Q: What is the target, and how does the starting design sit on it?

A: The target is a RING-type E3 ubiquitin transferase from Syncephalis pseudoplumigaleata, possibly just one domain of it, and the binder is a nanobody.

Target: MTSSAGAADAHNQADSHKRRGNELYTAQRYEDAIREYSTAIIQNPRVIAYYTNRALCYQKLEAYAAMEQDCRRAIEIDQHSGK

Starting design: EVQLVESGGGLVQAGDSLRLSCTASGRTSSIYLAAWFRQAPGKEREFVSVILVRFGFADYADSVRGRFSISADSAKNTVYLQMNSLKPEDTAVYYCAVALGFTASSMRPPSGYAHWGQGTQVTVSS

Predicted complex (target, then binder):
């Protein structure tokens, strides 16, 4: 089950980066939070919350094009998994 | 806390339109997802539609895509479901649900939503 163990480690790392990003967002450190959410996405790219959380950061920074891209990605992921 | 009240249900004929409303009260500023679910007798609660309230982007179950439209009016703390071209298969109790904060792991399972209305009946006769 070695491949399953490798995937579980990546998921744990991705979630840790999301939690770090959430703390940074709450502290109003939006660019730092974006870096953490982006790292989470690299490690587990099909998690909706990583994109919607990053979109919130982009919204706060008034980076509306980047915000829209992340919302569209979240919706695409949701549509695909919810079939 | 958040309280949700649905309204707008009723008895209509196939092909008719109906607009449901879901009005939120209480601590509404933290709502970031609002969704509609429905439950027909003897069936499990199923996803209908969701809106990313802070962003205005929406998604739909395949069975209603192109016929239903979700929208939000933040000034009135209200989420709407416009239901067009209704079919007898749309007959169900419709529930409004919201998720608070900025965290969502999924938008479709009912388990992603902490707050629910009591439901409004929609009956579509053939």
């Amino acid at each position: 089950m070695t491949s399953s163990a490798g995937a579980a480690d990546a998921h744990n790392q991705a979630d840790s980066h999301k939690r770090r990003g959430n703390e940074l967002y709450t502290a109003q450190r939006y660019e730092d939070a974006i870096r953490e959410y982006s790292t989470a996405i690299i490690q587990n790219p099909r998690v909706i919350a990583y994109y919607t959380n990053r979109a919130l950061c982009y919204q706060k920074l008034e980076a509306y094009a980047a915000m829209e891209q992340d919302c569209r990605r979240a919706i695409e992921i949701d549509q695909h998994s919810g079939k | 806390e958040v309280q949700l009240v649905e309204s707008g249900g009723g008895l209509v004929q196939a092909g008719d339109s109906l607009r449901l409303s879901c009005t939120a009260s209480g601590r509404t500023s933290s709502i970031y997802l609002a969704a509609w679910f429905r439950q027909a007798p003897g069936k499990e609660r199923e996803f209908v539609s969701v809106i990313l309230v802070r962003f205005g982007f929406a998604d739909y179950a395949d069975s209603v895509r192109g016929r239903f439209s979700i929208s939000a009016d933040s000034a009135k703390n209200t989420v709407y479901l416009q239901m067009n071209s209704l079919k007898p298969e749309d007959t169900a109790v419709y529930y409004c649900a919201v998720a608070l904060g900025f965290t969502a792991s999924s938008m479709r399972p009912p388990s992603g939503y902490a707050h629910w209305g009591q439901g409004t009946q929609v009956t579509v006769s053939s």

All structures and binding changes here are computed predictions, not measurements. Numbering runs sequentially along each chain, with no antibody scheme.

The binder meets a helical surface. In its CDR2, L52 and F57 lie against target C71 and I75, with F57 also reaching E68. F55 covers target A55, L56, Q59, M67 and C71, R54 makes a backbone hydrogen bond with Q59, and D59 hydrogen-bonds to Q79. In CDR3, F102 rests on target N22, Y25, N53 and L56, while M107 and R108 meet D78, the arginine through a salt bridge.

Q: I'm tempted to drop L52V+R54H+S106L from the panel. Would I miss a better binder?

A: No, predicted binding declines. The mutant has no reliable pose, so its contacts are unknown. Shortening L52 may weaken its hold on target C71 and I75, but the three replacements can't be separated. The starting design remains the working design.

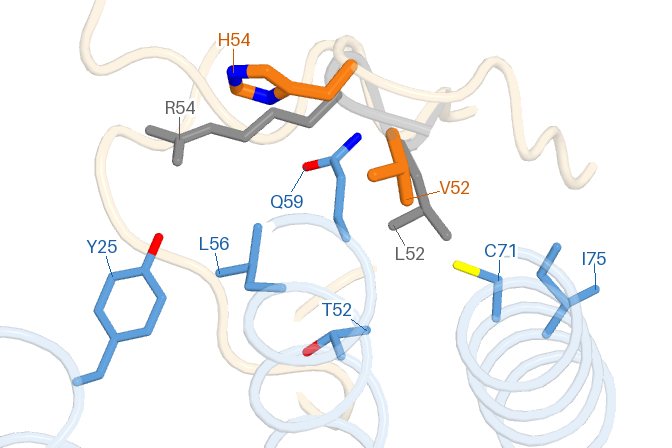
R54H and L52V laid onto the earlier pose near target Q59, C71 and I75, with old side chains gray, new ones orange and target residues blue. Only one of the repeated predictions is pictured each time, with dashes for its possible hydrogen bonds; the text follows the consensus of the predictions, so the two can differ.

Q: If you tried M107F, what would you anticipate?

A: A predicted improvement. In CDR3, methionine leans only on target D78. Phenylalanine also reaches I48, A74 and I75 and adds a backbone hydrogen bond with D78. The ring probably covers this nonpolar patch better, even though binder L52 loses I75. M107F joins the working design.

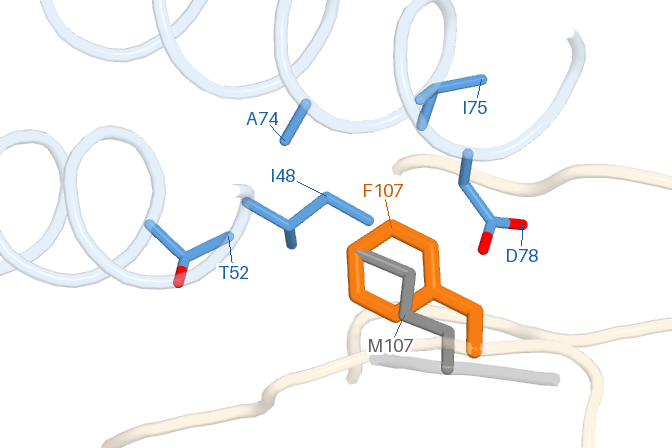
M107F beside target I48, A74, I75 and D78.

Q: Verdict on L52I+F57V?

A: Highly beneficial in the prediction, and both carry forward. Binder L52 by now only grazes target C71, whereas isoleucine presses on C71 and I75. Position 57 trades E68 and C71 for R72 and I75.

The pose shifts too. Binder Y32 moves its hydrogen bond from target T52 to Q59, R54 gives up its Q59 bond and meets Y64, and F55 leaves A55. Compact branched side chains may let CDR2 seat better, though neither replacement can be credited alone.

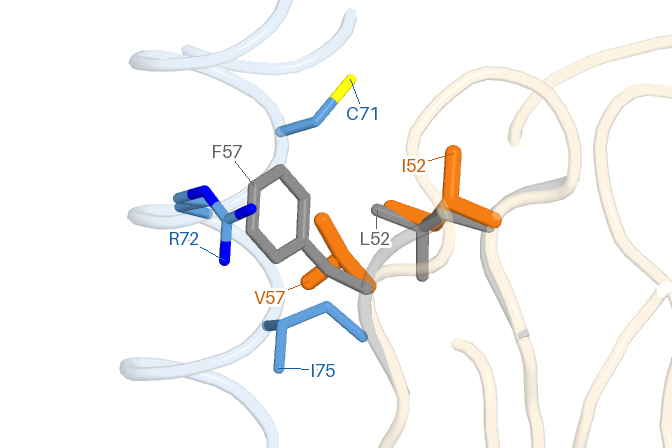
F57V and L52I near target C71, R72 and I75, with the old binder laid onto the new pose.

Q: Would dropping Y32I+F55V+S105F mean missing a better binder?

A: Yes, it is predicted to bind better, and all three enter the working design. In CDR1, isoleucine loses tyrosine's hydrogen bond to target Q59 and only brushes L56. V55 keeps the ring's contacts with M67, E68 and C71, while F105 stays peripheral. Binder V57 gains target C71, but I52 loses I75 and R108 stops lying against D78. These contacts don't clearly explain the gain.

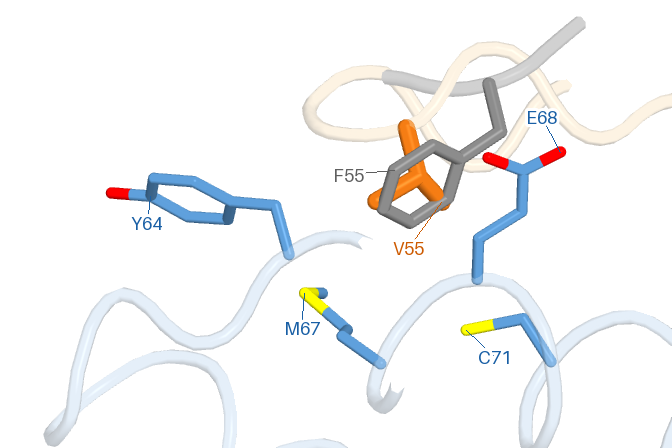
F55V beside target Y64, M67, E68 and C71.

Q: What would you expect from F105S+F107G?

A: A large predicted decline, with no dependable pose, so neither is kept. F105 hardly touches the target, but F107 lies on A74, I75 and D78. Glycine removes that side chain and may loosen the loop, making it the likelier cause.

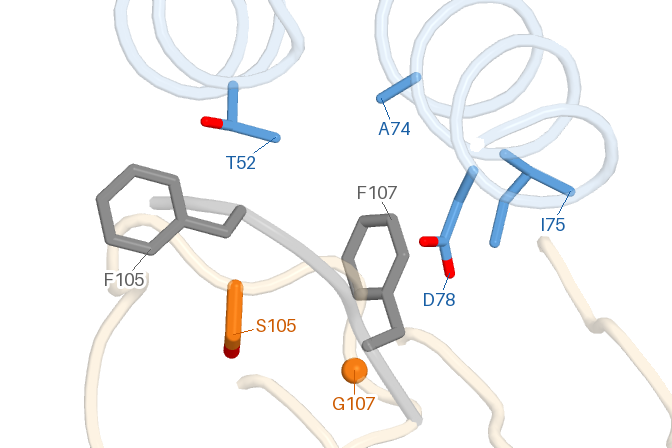
F107G and F105S laid onto the earlier pose, with target A74, I75 and D78.

Q: Verdict on R54A+V55T+T103D?

A: Strongly detrimental as modelled, so it is set aside. Binder R54 now hydrogen-bonds to target Y64 and lies along Y64 and M67; alanine keeps only M67. Threonine puts a hydroxyl where V55 has a methyl and loses C71. D103 loses threonine's faint touch on I48 and T52. Either CDR2 change could plausibly account for the fall.

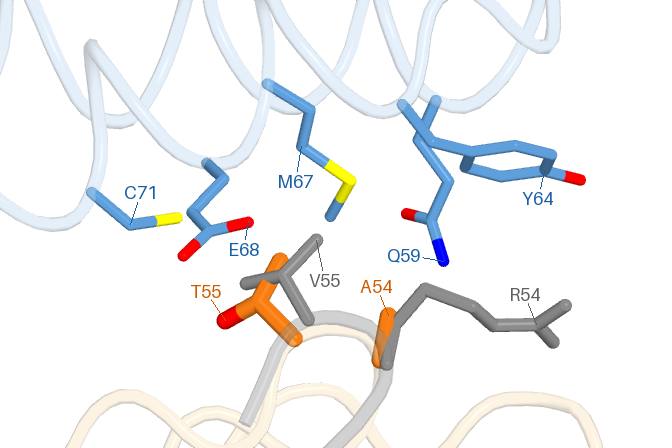
V55T and R54A near target Y64, M67, E68 and C71.

Q: Can I drop R54L+V57I without missing anything?

A: Yes, predicted binding falls sharply. Leucine meets target Q59 and M67 but loses Y64 and cannot replace arginine's hydrogen bond. I57 keeps R72 and swaps C71 for E68. Binder I52 regains I75, apparently too little to compensate. The working design stands.

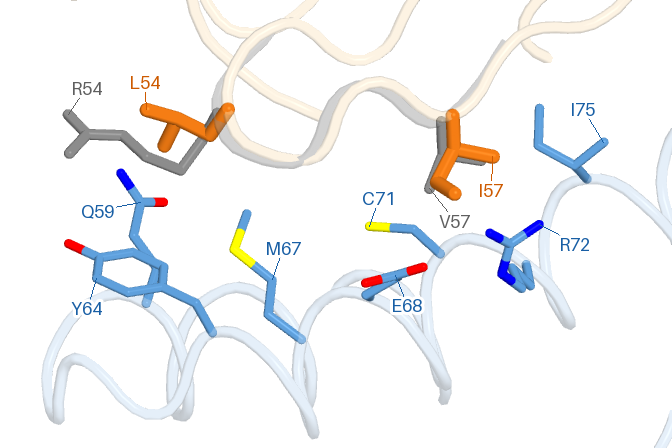
V57I and R54L among target Q59, Y64, M67, E68, C71 and R72.

Q: If you tried F102L, what outcome would you anticipate?

A: A steep predicted decline, so F102 stays. In the working design this CDR3 ring rests on target T52 and L56, and leucine holds only L56. Both side chains are hydrophobic, which suggests that the ring's reach and flat shape matter.

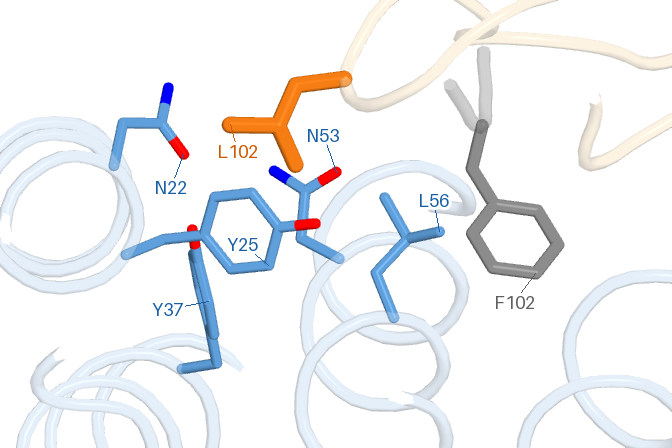
F102L near target N22, Y25, N53 and L56, with the old binder laid onto the new pose.

Q: Verdict on D59N?

A: Detrimental in the prediction, and not kept. Binder D59 sits near the like charge of target D78, so neutralizing it might look helpful. But asparagine keeps only I75, losing the hydrogen bond and contact with Q79. That bond seems worth more than relief from the repulsion.

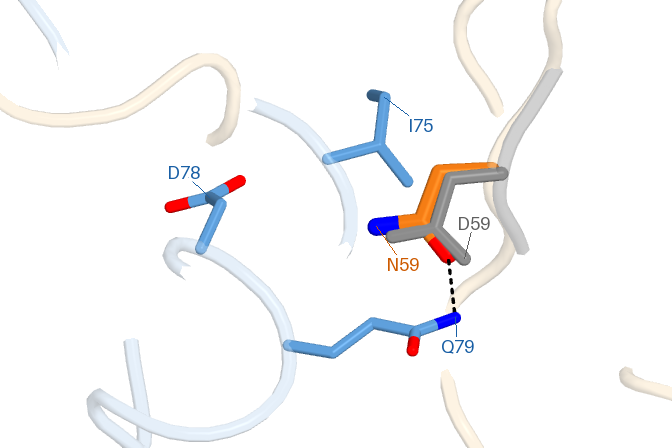
D59N beside target I75, D78 and Q79.

Q: I'm tempted to drop V57W+D59Q+F102Y. Would I miss a better binder?

A: No, drop it; predicted binding is far worse and the pose is uncertain. Tryptophan may crowd target C71 and R72, glutamine alters the partner of Q79, and tyrosine brings a hydroxyl to the ring resting on T52 and L56. Their separate effects are unknown.

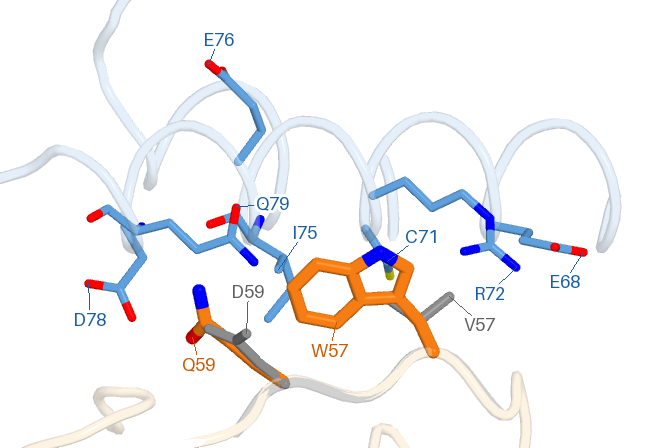
V57W and D59Q laid onto the earlier pose near target C71, R72, I75 and Q79.

Q: What would you anticipate for F105D?

A: Essentially no predicted change. Either side chain merely skims target I48 and D78. Tolerating a swap from aromatic to acidic suggests this CDR3 position contributes little directly. The working design keeps F105.

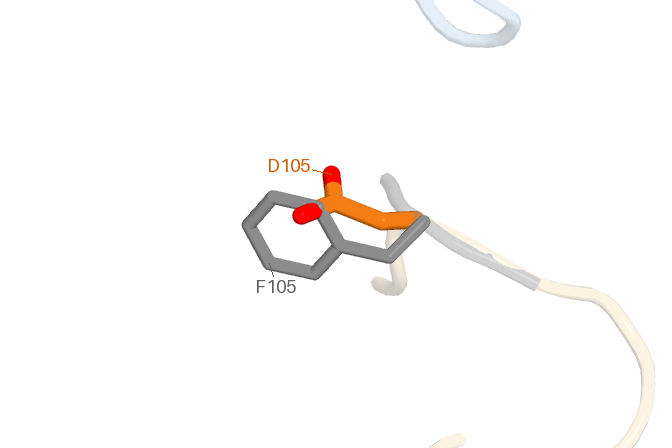
F105D, with no target residue close enough to be drawn.

Q: Verdict on R54V+S106K?

A: Predicted to be very detrimental, so neither carries forward. Valine still touches target Y64 and M67 but lacks the hydrogen bond to Y64. Lysine might seem a good match for target D78, yet it scarcely reaches it. The D78 hydrogen bonds from both S106 and the F107 backbone disappear. Those polar losses probably outweigh binder I52 regaining I75.

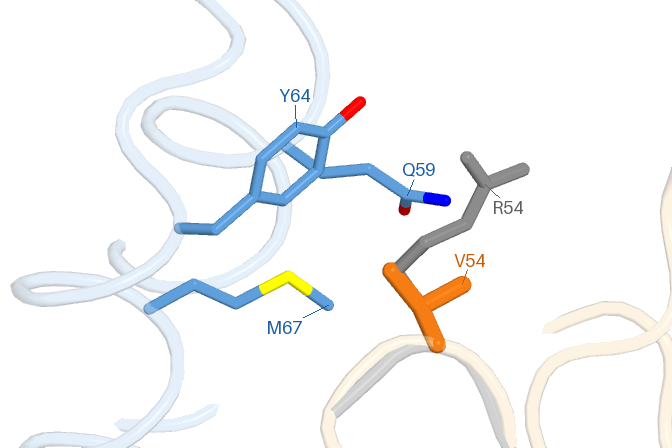
R54V beside target Q59, Y64 and M67.

Q: Would leaving out V55K+F102L cost me a better binder?

A: No, leave it out; expected binding is much weaker, with no trustworthy pose. F102L is already costly alone. Lysine also puts a long, charged chain where V55 fits against target M67, E68 and C71, and nothing suggests that nearby E68 rescues it.

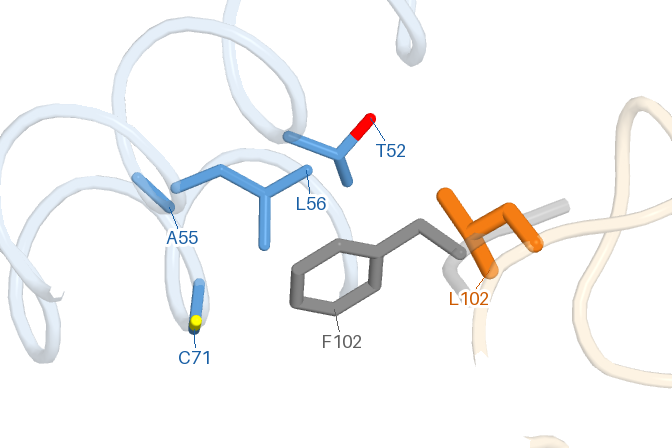
F102L laid onto the earlier pose near target T52, A55 and L56.

Q: If you tried V57Y+A104I, what would you expect?

A: A large predicted decline and no settled pose, so the mutant is discarded. Both add bulk, at V57 against target C71 and R72, and at A104 on the fringe of I48 and A49. The starting design accommodates a ring at 57, but the shifted pose may leave less room. A104I could also contribute.

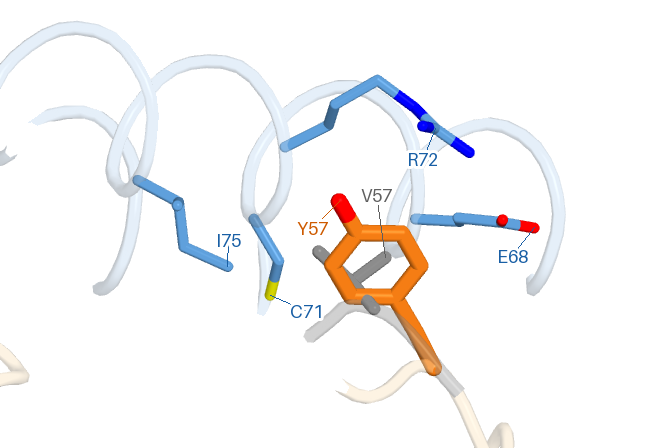
V57Y near target E68, C71, R72 and I75.

Q: Verdict on V55N?

A: Severely detrimental in the prediction, so V55 stays. This replacement alone leaves the binder without a credible pose. Valine sits against target M67, E68 and C71, and a polar amide probably suits the methionine and cysteine poorly. That fits the threonine and lysine mutants too.

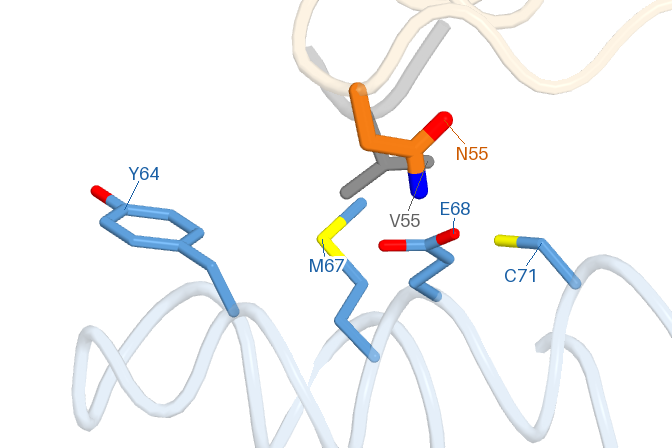
V55N laid onto the earlier pose beside target Y64, M67, E68 and C71.

Q: I'm tempted to drop A58T+F105L. Would I miss an improvement?

A: No, it is predicted to bind about the same. Binder position 58 grazes target I75 as either residue, and L105 keeps a light touch on I48 while leaving D78. Both seem peripheral, and the working design is unchanged.

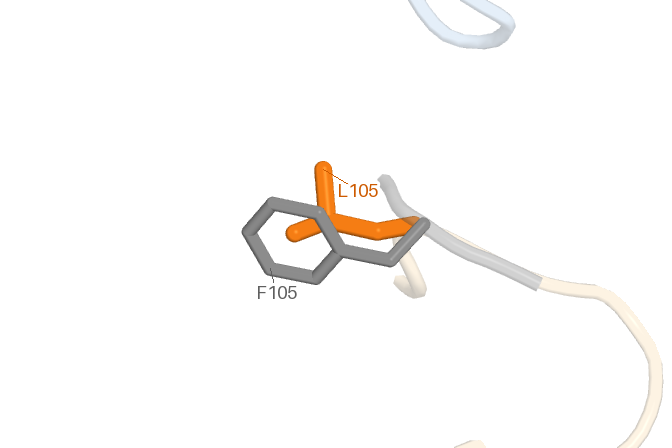
F105L, with no target residue near enough to show.

Q: What would you anticipate from V55N+A58F+A104F?

A: A large predicted decline, with no reliable pose, and none is kept. V55N does that alone, so this mutant says little about the rings replacing alanines at the edge of target I75 and of I48 and A49.

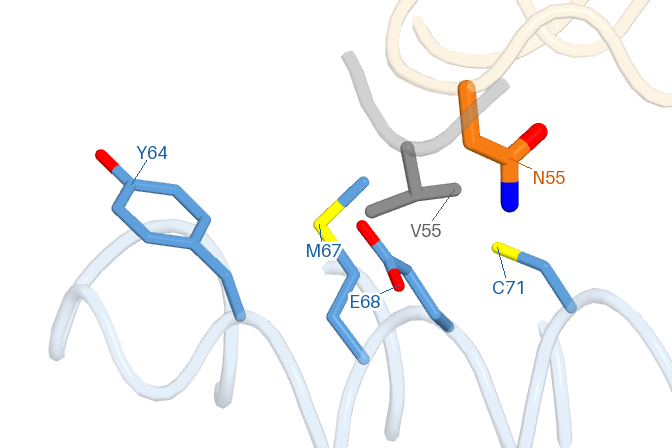
V55N near target Y64, M67, E68 and C71.

Q: Verdict on I52H+F107Y?

A: Strongly detrimental as computed, with the pose unresolved, so it isn't adopted. Histidine brings polarity where binder I52 meets target C71, and tyrosine adds a hydroxyl to the ring lying on A74, I75 and D78. Either may be hard to bury, and neither is tested alone.

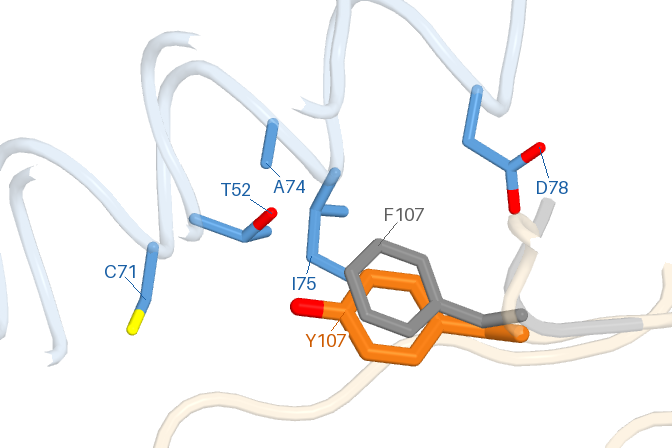
F107Y laid onto the earlier pose near target C71, A74, I75 and D78.

Q: Which design comes out best overall?

A: The one carrying Y32I+L52I+F55V+F57V+S105F+M107F. Its predicted binding is far better than the start's, and its modelled interface is confident.

Final design: EVQLVESGGGLVQAGDSLRLSCTASGRTSSIILAAWFRQAPGKEREFVSVIIVRVGVADYADSVRGRFSISADSAKNTVYLQMNSLKPEDTAVYYCAVALGFTAFSFRPPSGYAHWGQGTQVTVSS

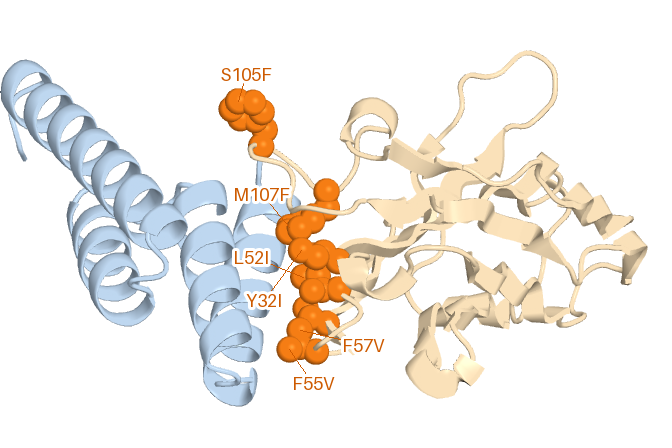
The whole final complex, target pale blue and binder pale orange, with side chains that differ from the start as orange spheres.

Q: What does this target want from a binder?

A: The predictions favor compact nonpolar side chains at binder 52, 55 and 57, clustered around target C71 and extending to M67, E68 and R72. They favor phenylalanine at 102 against target T52 and L56, and at 107 against A74 and I75.

Around that core, they favor specific polar partners: binder R54 for target Y64, D59 for Q79, and S106, the F107 backbone and R108 for D78. The evidence for R54 and S106 comes only from combined replacements, and R108 is never varied. Position 105 is permissive, and 58 tolerates threonine.

They disfavor polar residues at 55, a smaller side chain at 102 and neutralizing D59. Less certainly, they also argue against enlarging V57, replacing F107 with glycine or tyrosine, or trading the hydrogen bonds at 54 and 106 for other contacts.